Engineer: The target is an RNA-binding protein from Methanocella conradii, or possibly one domain of it: MCELAVFINENGTSRRVARSIVRAEAGGGCTSLLGSGGTVIKIEGAIIVRLDVIENELMLEMLNKSKP

The starting binder is a nanobody, numbered sequentially along its chain: QVQLVESGGGLVQAGGSLRLSCAVSGRISSNAIFGWFRQAPGKEREFVATILTRYNITLYADSVKGRFTISRDTAKNMVFLQMNSLKIEDTALYYCAVRNDDDSEIDHDPSRFGYWGQGTQVTVSS

The two are predicted to dock like this:
């Protein structure tokens, strides 16, 4: 089973924020991730910038700083 | 050390709304994960919602998706749970918790959370 590790690239630094991801949808300034166990992760202000199916990695970037 | 104090619980009719607050004190990692968990009498503690401090990343249990919203006010050191469309099965003692380390991966496993509040009771009546 191909499950993705998801990273956020911020200021040249990549950090893993999720793993075991089987679906990613981006739109409306938000990225939603579905885990293999059925959990849903929502990331506001993130866009998808790269998918590597050889390494099973998804790279996101933040559009704007988070607000309170 | 980290301390968490919940407030905002109470009695509410089914279909109503309630907002829980968690006051946070102590040193918090920029990668900390805050979460709301709940426990009904005779049941195991269950995950409700978590939020990663560094980014706007949230994770919700299926049973509350679309009805509950976790949020954080970093300037006030507060974490919130907005609960809408409340159901009788939402009745439980609600806990605020934090995983205070440098791991940036979002999580919902209660065994990963090292600091817990005392809980605030939410009771939903028909």
């Amino acid at each position: 089973m191909c499950e993705l590790a998801v990273f956020i690239n911020e200021n040249g630094t990549s950090r893993r924020v999720a793993r075991s991801i089987v679906r990613a949808e981006a739109g409306g300034g938000c990225t939603s991730l579905l885990g293999s166990g059925g959990t849903v992760i929502k990331i506001e202000g993130a866009i998808i910038v790269r998918l590597d199916v050889i390494e099973n990695e998804l790279m996101l970037e933040m559009l704007n700083k988070s607000k309170p | 050390q980290v301390q968490l104090v919940e407030s905002g619980g109470g009695l509410v009719q089914a279909g109503g709304s309630l907002r829980l607050s968690c006051a946070v004190s102590g040193r918090i990692s920029s990668n900390a994960i805050f979460g709301w968990f709940r426990q009904a009498p005779g049941k195991e503690r269950e995950f409700v919602a978590t939020i990663l401090t560094r980014y706007n990343i949230t994770l919700y249990a299926d049973s509350v998706k679309g009805r509950f919203t976790i949020s954080r006010d970093t300037a006030k050191n507060m974490v919130f749970l907005q609960m809408n469309s409340l159901k009788i099965e939402d009745t439980a003692l609600y806990y605020c918790a934090v995983r205070n380390d440098d791991d940036s991966e979002i999580d919902h496993d209660p065994s990963r959370f090292g600091y817990w509040g005392q809980g605030t009771q939410v009771t939903v009546s028909s």

All structures and binding outcomes here are computational estimates, and none has been measured.

Do the replacements T58S and E105D reduce the binder's hold on the target?

Analyst: Yes, the predicted hold is reduced. The binder's Thr58, in CDR2, makes a backbone hydrogen bond with target Lys42. Its Glu105, in CDR3, forms salt bridges with target Arg16 and Arg19. Aspartate keeps the charge but may fall short of those arginines. The variant has no reliable pose, and the two effects can't be separated.

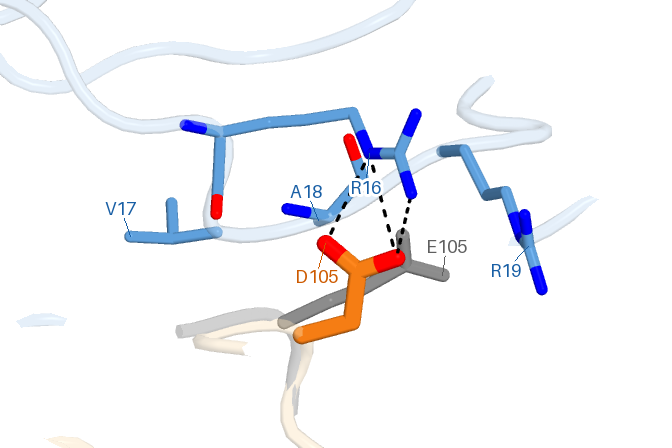
E105D near target Arg16, Val17, Ala18 and Arg19, with the old side chain gray, the new one orange and target residues blue. The close-ups each come from a single predicted structure, whose polar contacts are dashed; only those that persist from model to model count as bonds in the text.

Engineer: Is I106F likely to make the binder stickier?

Analyst: No, it is predicted to be less sticky. The binder's Ile106 bonds backbone to backbone with target Val17 and rests against target Ile41. With phenylalanine, the placement becomes uncertain. A broad, rigid ring may not fit where the branched chain does.

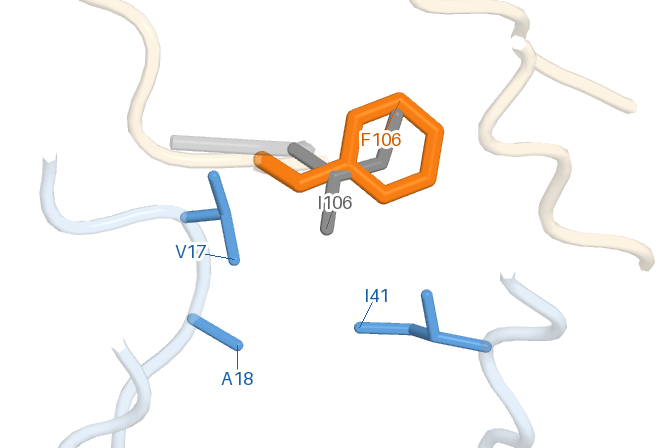
I106F near target Val17, Ala18 and Ile41.

Engineer: Does S104G represent an improvement in binding?

Analyst: No, a predicted regression. The binder's Ser104 touches target Arg15 and hydrogen-bonds to the backbone of target Arg16. Glycine has no side chain and may leave CDR3 too flexible, though there is no dependable pose to confirm that.

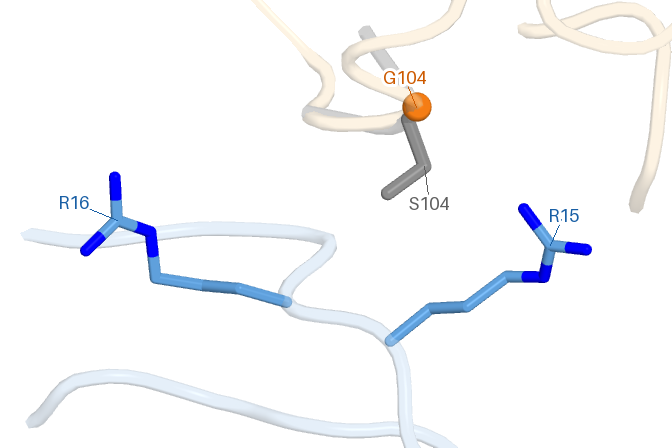
S104G near target Arg15 and Arg16.

Engineer: Would Y55K tighten or loosen the grip?

Analyst: Loosen it greatly, the prediction says. Tyr55, in the binder's CDR2, covers target Ile8, Val17 and Met62 and hydrogen-bonds to target Glu10. The lysine variant finds no convincing pose. Lysine could pair with the glutamate, but is probably a poor cover for that hydrophobic patch.

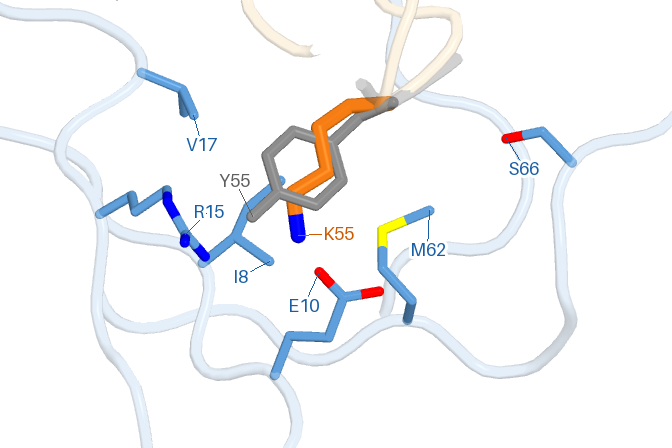
Y55K overlaid on the parent's pose, near target Ile8, Glu10, Val17 and Met62.

Engineer: Do Y55W and S104P bring about stronger binding than the starting design's?

Analyst: Yes, stronger binding is predicted, and this becomes the parent, the design that later replacements build on. Trp55 keeps the tyrosine's contacts and also lies against target Glu10 and Arg15. Pro104 still touches Arg15 and may stiffen the loop, although binder positions 104 and 105 both lose their hydrogen bonds to the backbone of target Arg16. The binder also gains a salt bridge from Arg54 to target Glu10, and hydrogen bonds from Asn56 to target Glu44 and Asp102 to target Arg15. Neither replacement can take sole credit.

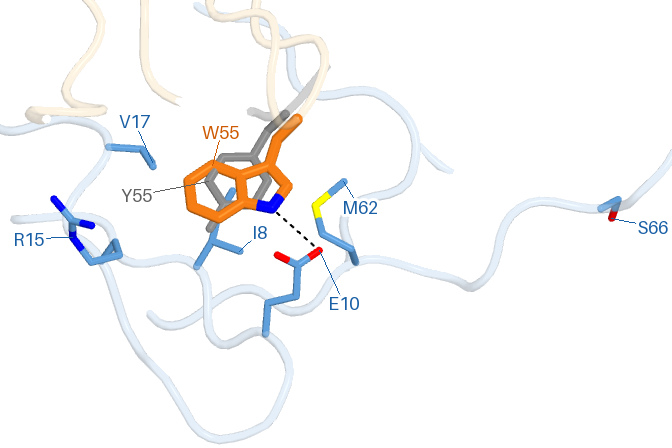
Y55W near target Ile8, Glu10, Arg15, Val17 and Met62.

Engineer: Are I57H and E105K something I'd regret ordering?

Analyst: Probably; predicted binding gets much worse, with no trustworthy pose. The binder's Ile57, in CDR2, nestles against target Val17 and Ile43, where histidine is more polar. Lys105 would bring a positive charge to target Arg16 and Arg19 in place of glutamate's salt bridges. Either could do the damage.

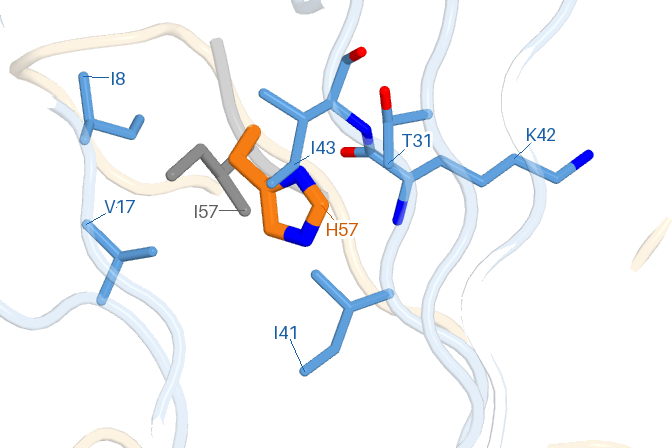
I57H overlaid on the parent's pose, near target Val17, Ile41 and Ile43.

Engineer: Does I57K alone reduce the hold?

Analyst: Yes, the modelled hold is sharply reduced, and no clear pose emerges. This round isolates binder position 57. Trading isoleucine for a charged group against target Val17 and Ile43 probably costs both close packing and the water that lysine favors.

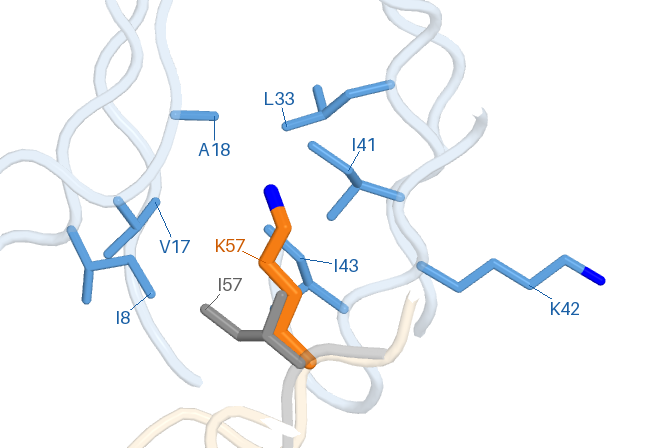
I57K overlaid on the parent's pose, near target Ile8, Val17 and Ile43.

Engineer: Are I28T and L59T likely to make it stickier?

Analyst: Yes, it is predicted to be stickier, and this is the new parent. Binder position 28, in CDR1, has no steady target contact either way. In CDR2, Leu59 touches target Thr39, Val40 and Ile41, while Thr59 touches only Ile41. However, the binder's framework now joins in: Phe47 meets target Thr39, Asp62 meets target Gly38, and Tyr60 makes a backbone hydrogen bond with target Val40. The binder's Asn56 loses its hydrogen bond, and Asp102 a salt bridge with target Arg15. The smaller threonine may let the framework approach, but I28T could contribute too.

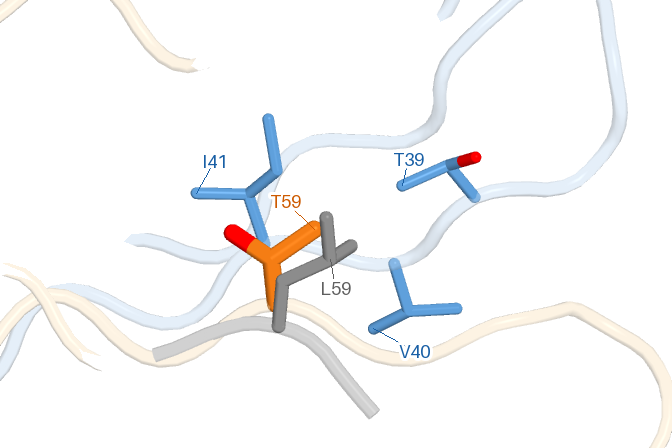
L59T near target Thr39, Val40 and Ile41.

Engineer: Does the variant with I57K and T58P represent an improvement?

Analyst: No, a large predicted regression, without a credible pose. Lys57 again replaces hydrophobic contact with target Val17 and Ile43, which is costly even alone. Proline lacks an amide hydrogen and could also disrupt the binder's backbone pairing with target Lys42.

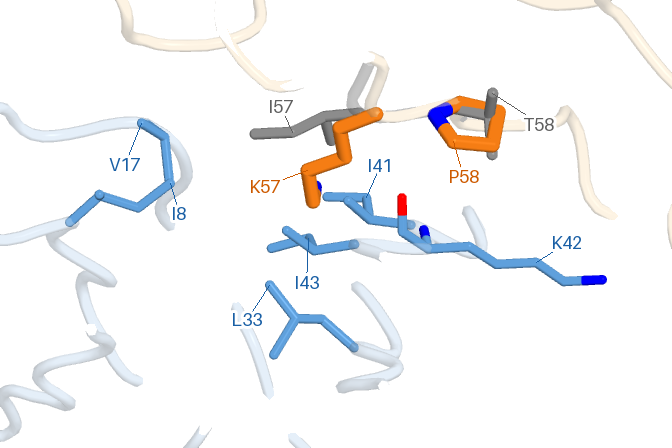
I57K and T58P overlaid on the parent's pose, near target Val17, Lys42 and Ile43.

Engineer: Would P104T tighten or loosen the grip?

Analyst: Neither, by prediction, so the parent stays. Thr104 trades proline's contact with target Arg15 for a hydrogen bond to the backbone of target Arg16, and the binder's Glu105 regains its own backbone bond there. Meanwhile, binder Asp102 loses its bond to Arg15, and Glu105 its contact with target Val17. The exchanges seem to cancel.

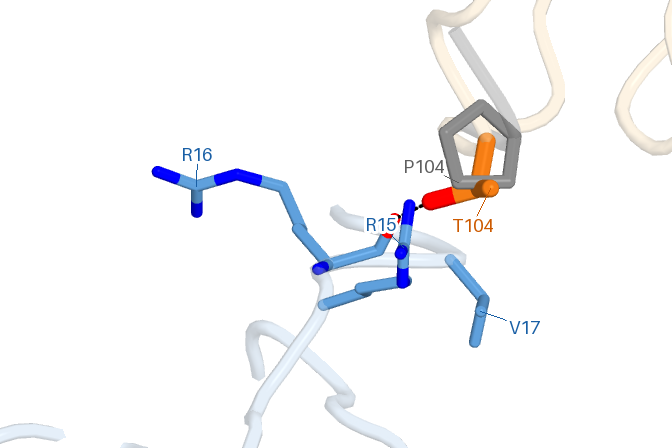
P104T near target Arg15, Arg16 and Val17.

Engineer: Does I33L bring about stronger binding than the parent's?

Analyst: Yes, computed binding is stronger, and Leu33 is carried forward. Neither residue at this CDR1 position steadily touches the target, and the only contact change is that binder Trp55 leaves target Arg15. The contacts don't explain the gain.

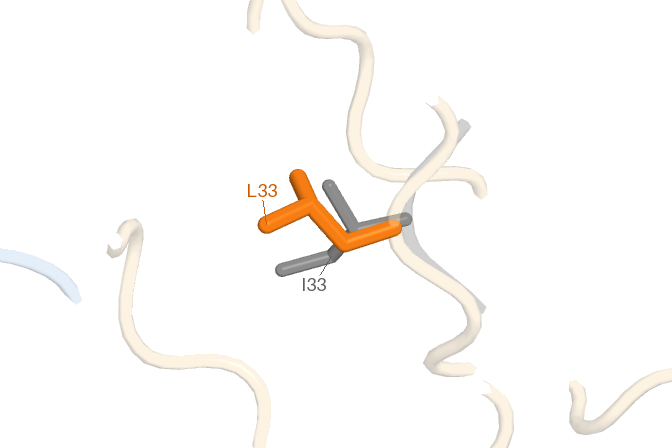
I33L, with no target residue close enough to be drawn.

Engineer: Would I regret ordering T58S with H108D?

Analyst: Not really; predicted binding is about unchanged, and the parent stays. Ser58 keeps the backbone bond with target Lys42, which doesn't need threonine's methyl group. In CDR3, Asp108 only grazes target Thr39, which His108 rests against, while binder Ile106 gains contact with target Ala18. This hints that E105D is the costlier replacement in the first round, though the parent differs.

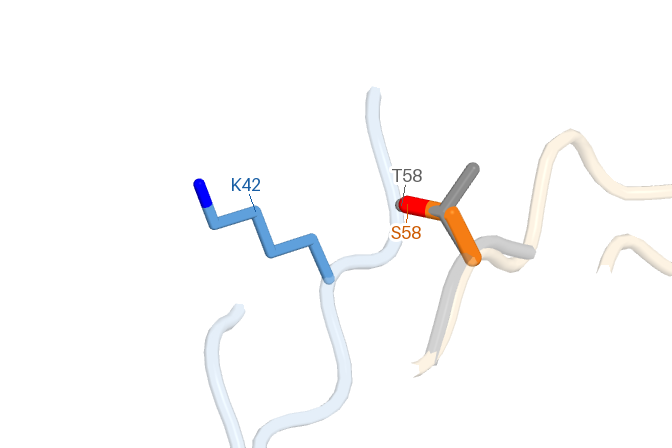
T58S near target Lys42.

Engineer: Do I57W and I106R reduce the hold?

Analyst: Yes, the predicted hold drops steeply, and the pose is unresolved. Tryptophan is hydrophobic but may be too bulky for Ile57's place against target Val17 and Ile43. Arginine puts a long, charged chain where binder Ile106 pairs with the backbone of Val17, on a stretch of target already rich in arginines. Their shares of the loss are unknown.

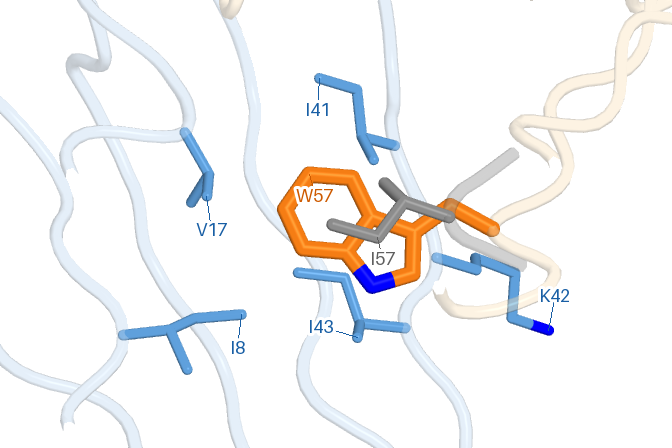
I57W overlaid on the parent's pose, near target Ile8, Val17 and Ile43.

Engineer: Are R54D and P104Q likely to make it stickier?

Analyst: No, it is expected to be far less sticky. Arg54, in the binder's CDR2, forms a salt bridge with target Glu10, despite the like charge of target Arg15 nearby. Asp54 pairs with target Lys67 instead. Gln104 still touches Arg15, but binder Ile57 loses target Val17, and binder Asp102 its bond to Arg15. An acid near Glu10 may displace the loop, though glutamine could share the blame.

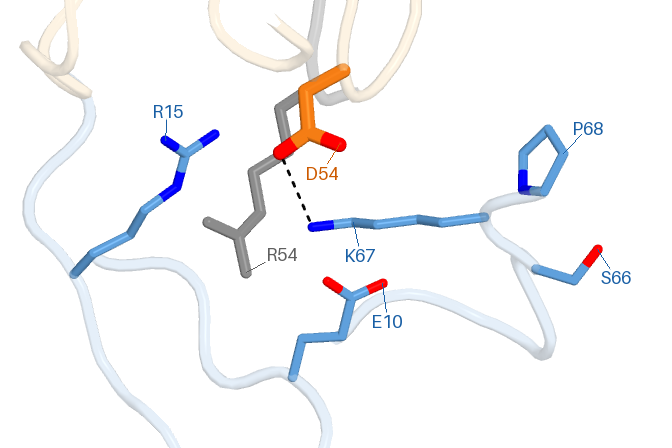
R54D near target Glu10, Arg15 and Lys67.

Engineer: Does R112S represent an improvement?

Analyst: No; predicted binding is neither better nor worse, so Arg112 stays. This CDR3 position makes no lasting target contact with either side chain, which probably explains why its charge matters little.

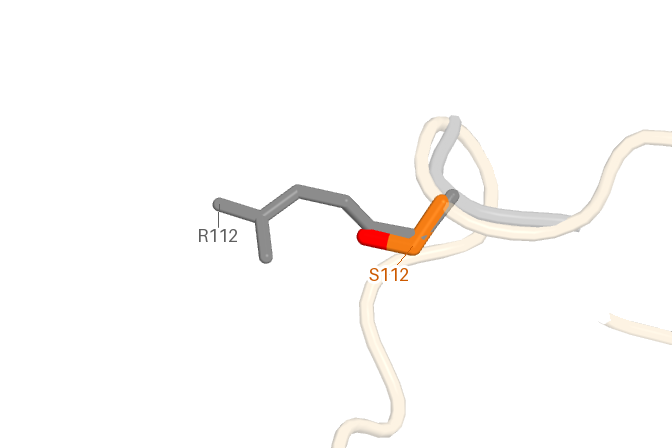
R112S, with no target residue close enough to be drawn.

Engineer: Would I57Q with T58I tighten or loosen the grip?

Analyst: Loosen it severely in the prediction, leaving no reliable pose. Glutamine is uncharged, but still brings a polar group to target Val17 and Ile43. Isoleucine at binder position 58 could in principle keep the backbone bond with target Lys42, so I suspect Gln57 more, without being able to isolate it.

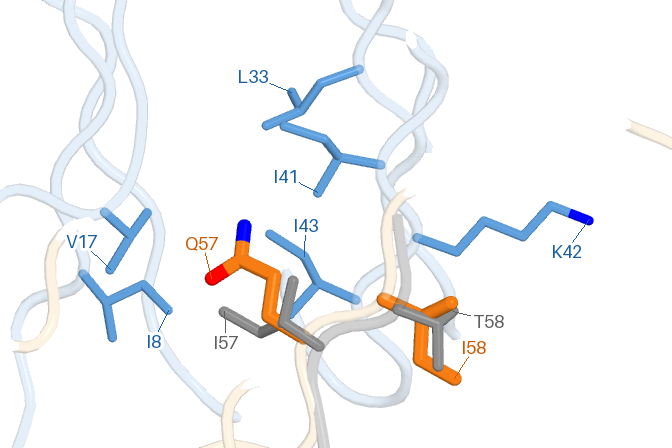
I57Q and T58I overlaid on the parent's pose, near target Val17, Lys42 and Ile43.

Engineer: Do T53V and W55Y bring about stronger binding?

Analyst: No; modelled binding roughly matches the parent's, and neither is kept. Binder position 53, in CDR2, stays out of steady contact. Tyr55 reproduces tryptophan's contacts with target Ile8, Glu10, Val17 and Met62, including the hydrogen bond, although binder Asp102 loses its bond to target Arg15. Either ring seems to serve.

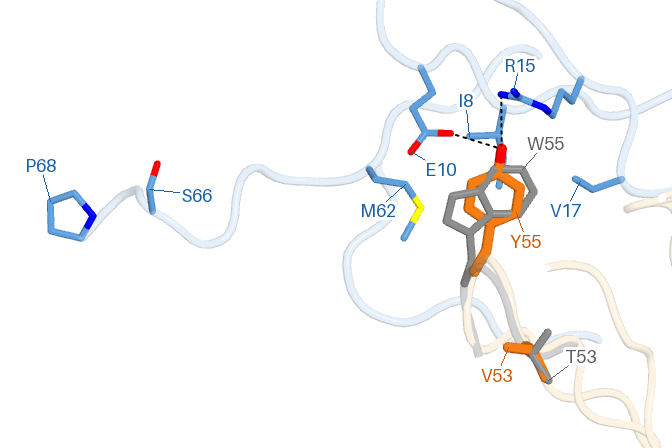
W55Y, made with T53V, near target Ile8, Glu10, Val17 and Met62.

Engineer: Would I regret ordering R54W with W55Y?

Analyst: Not really; predicted binding barely moves, and the parent stays. Trp54 gives up the salt bridge with target Glu10 but lies against target Ile8, Arg15 and Val17. Tyr55 keeps Ile8, Met62 and the bond to Glu10, while it and binder Ile57 lose Val17. New packing apparently makes up for the salt bridge.

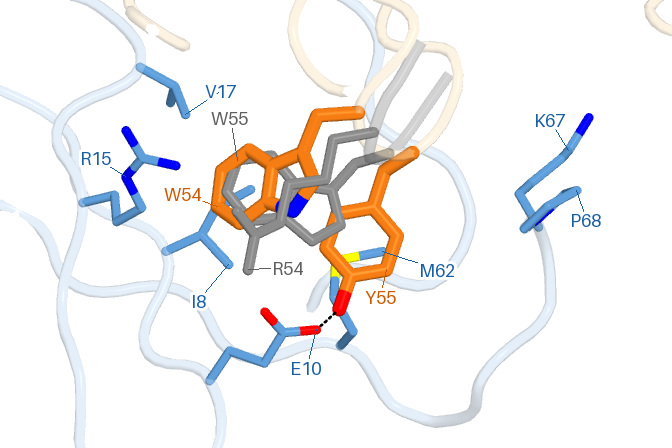
W55Y, made with R54W, near target Ile8, Glu10, Arg15, Val17 and Met62.

Engineer: Do W55Y and P104T reduce the hold?

Analyst: No, the predicted hold is essentially unaffected, and neither is kept. Tyr55 covers target Ile8, Val17 and Met62 and bonds to target Glu10. Thr104 touches target Arg15, and both it and binder Glu105 bond to the backbone of target Arg16. Glu105 also packs against target Arg19, while binder Asp102 loses its bond to Arg15. It looks like another even trade.

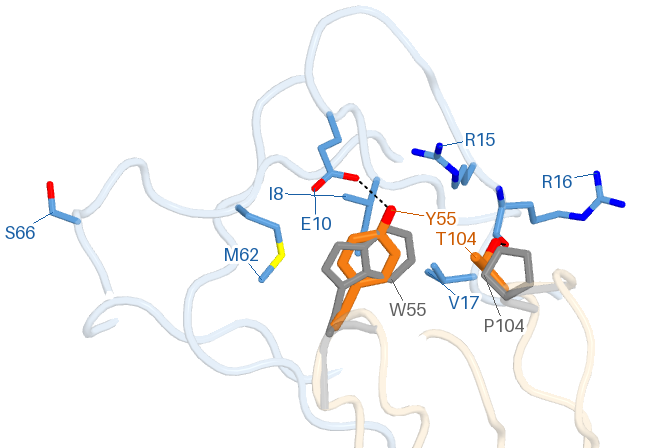
W55Y, made with P104T, near target Ile8, Glu10, Arg15, Val17 and Met62.

Engineer: Which design is best overall?

Analyst: The one carrying I28T, I33L, Y55W, L59T and S104P. It has a confidently modelled interface and is predicted to bind far better than the start: QVQLVESGGGLVQAGGSLRLSCAVSGRTSSNALFGWFRQAPGKEREFVATILTRWNITTYADSVKGRFTISRDTAKNMVFLQMNSLKIEDTALYYCAVRNDDDPEIDHDPSRFGYWGQGTQVTVSS

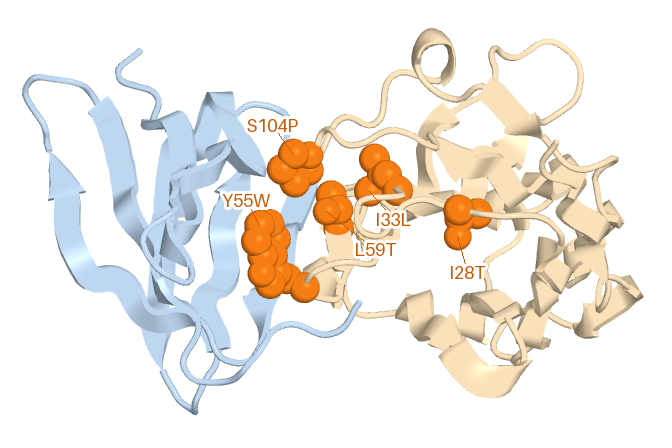
The whole final complex, with the target pale blue, the binder pale orange and side chains that differ from the start as orange spheres.

Engineer: What does this target want from a binder?

Analyst: The predictions favor CDR2 and CDR3 lying along the target's strands, combining backbone hydrogen bonds with hydrophobic packing. Binder position 55 suits tryptophan or tyrosine, covering target Ile8, Val17 and Met62 while bonding to Glu10. Binder position 57 favors isoleucine against target Val17 and Ile43; every variant replacing it fares far worse, though only lysine is tried alone.

Binder positions 58, 60 and 106 supply backbone bonds to target Lys42, Val40 and Val17. Threonine or serine suits 58, and isoleucine suits 106. Threonine at 59 accompanies added framework contact, and leucine at 33 helps for reasons the contacts don't reveal. Facing the target's arginines, the predictions favor glutamate at binder position 105 and proline or threonine at 104, while 54 accepts arginine or tryptophan.

In the binder, they argue against lysine at 55 or 57, glycine at 104 and phenylalanine at 106. With less certainty, since these come only in pairs, they also disfavor aspartate at 54, polar or bulky residues at 57, proline at 58, arginine at 106, and shortening Glu105 or reversing its charge.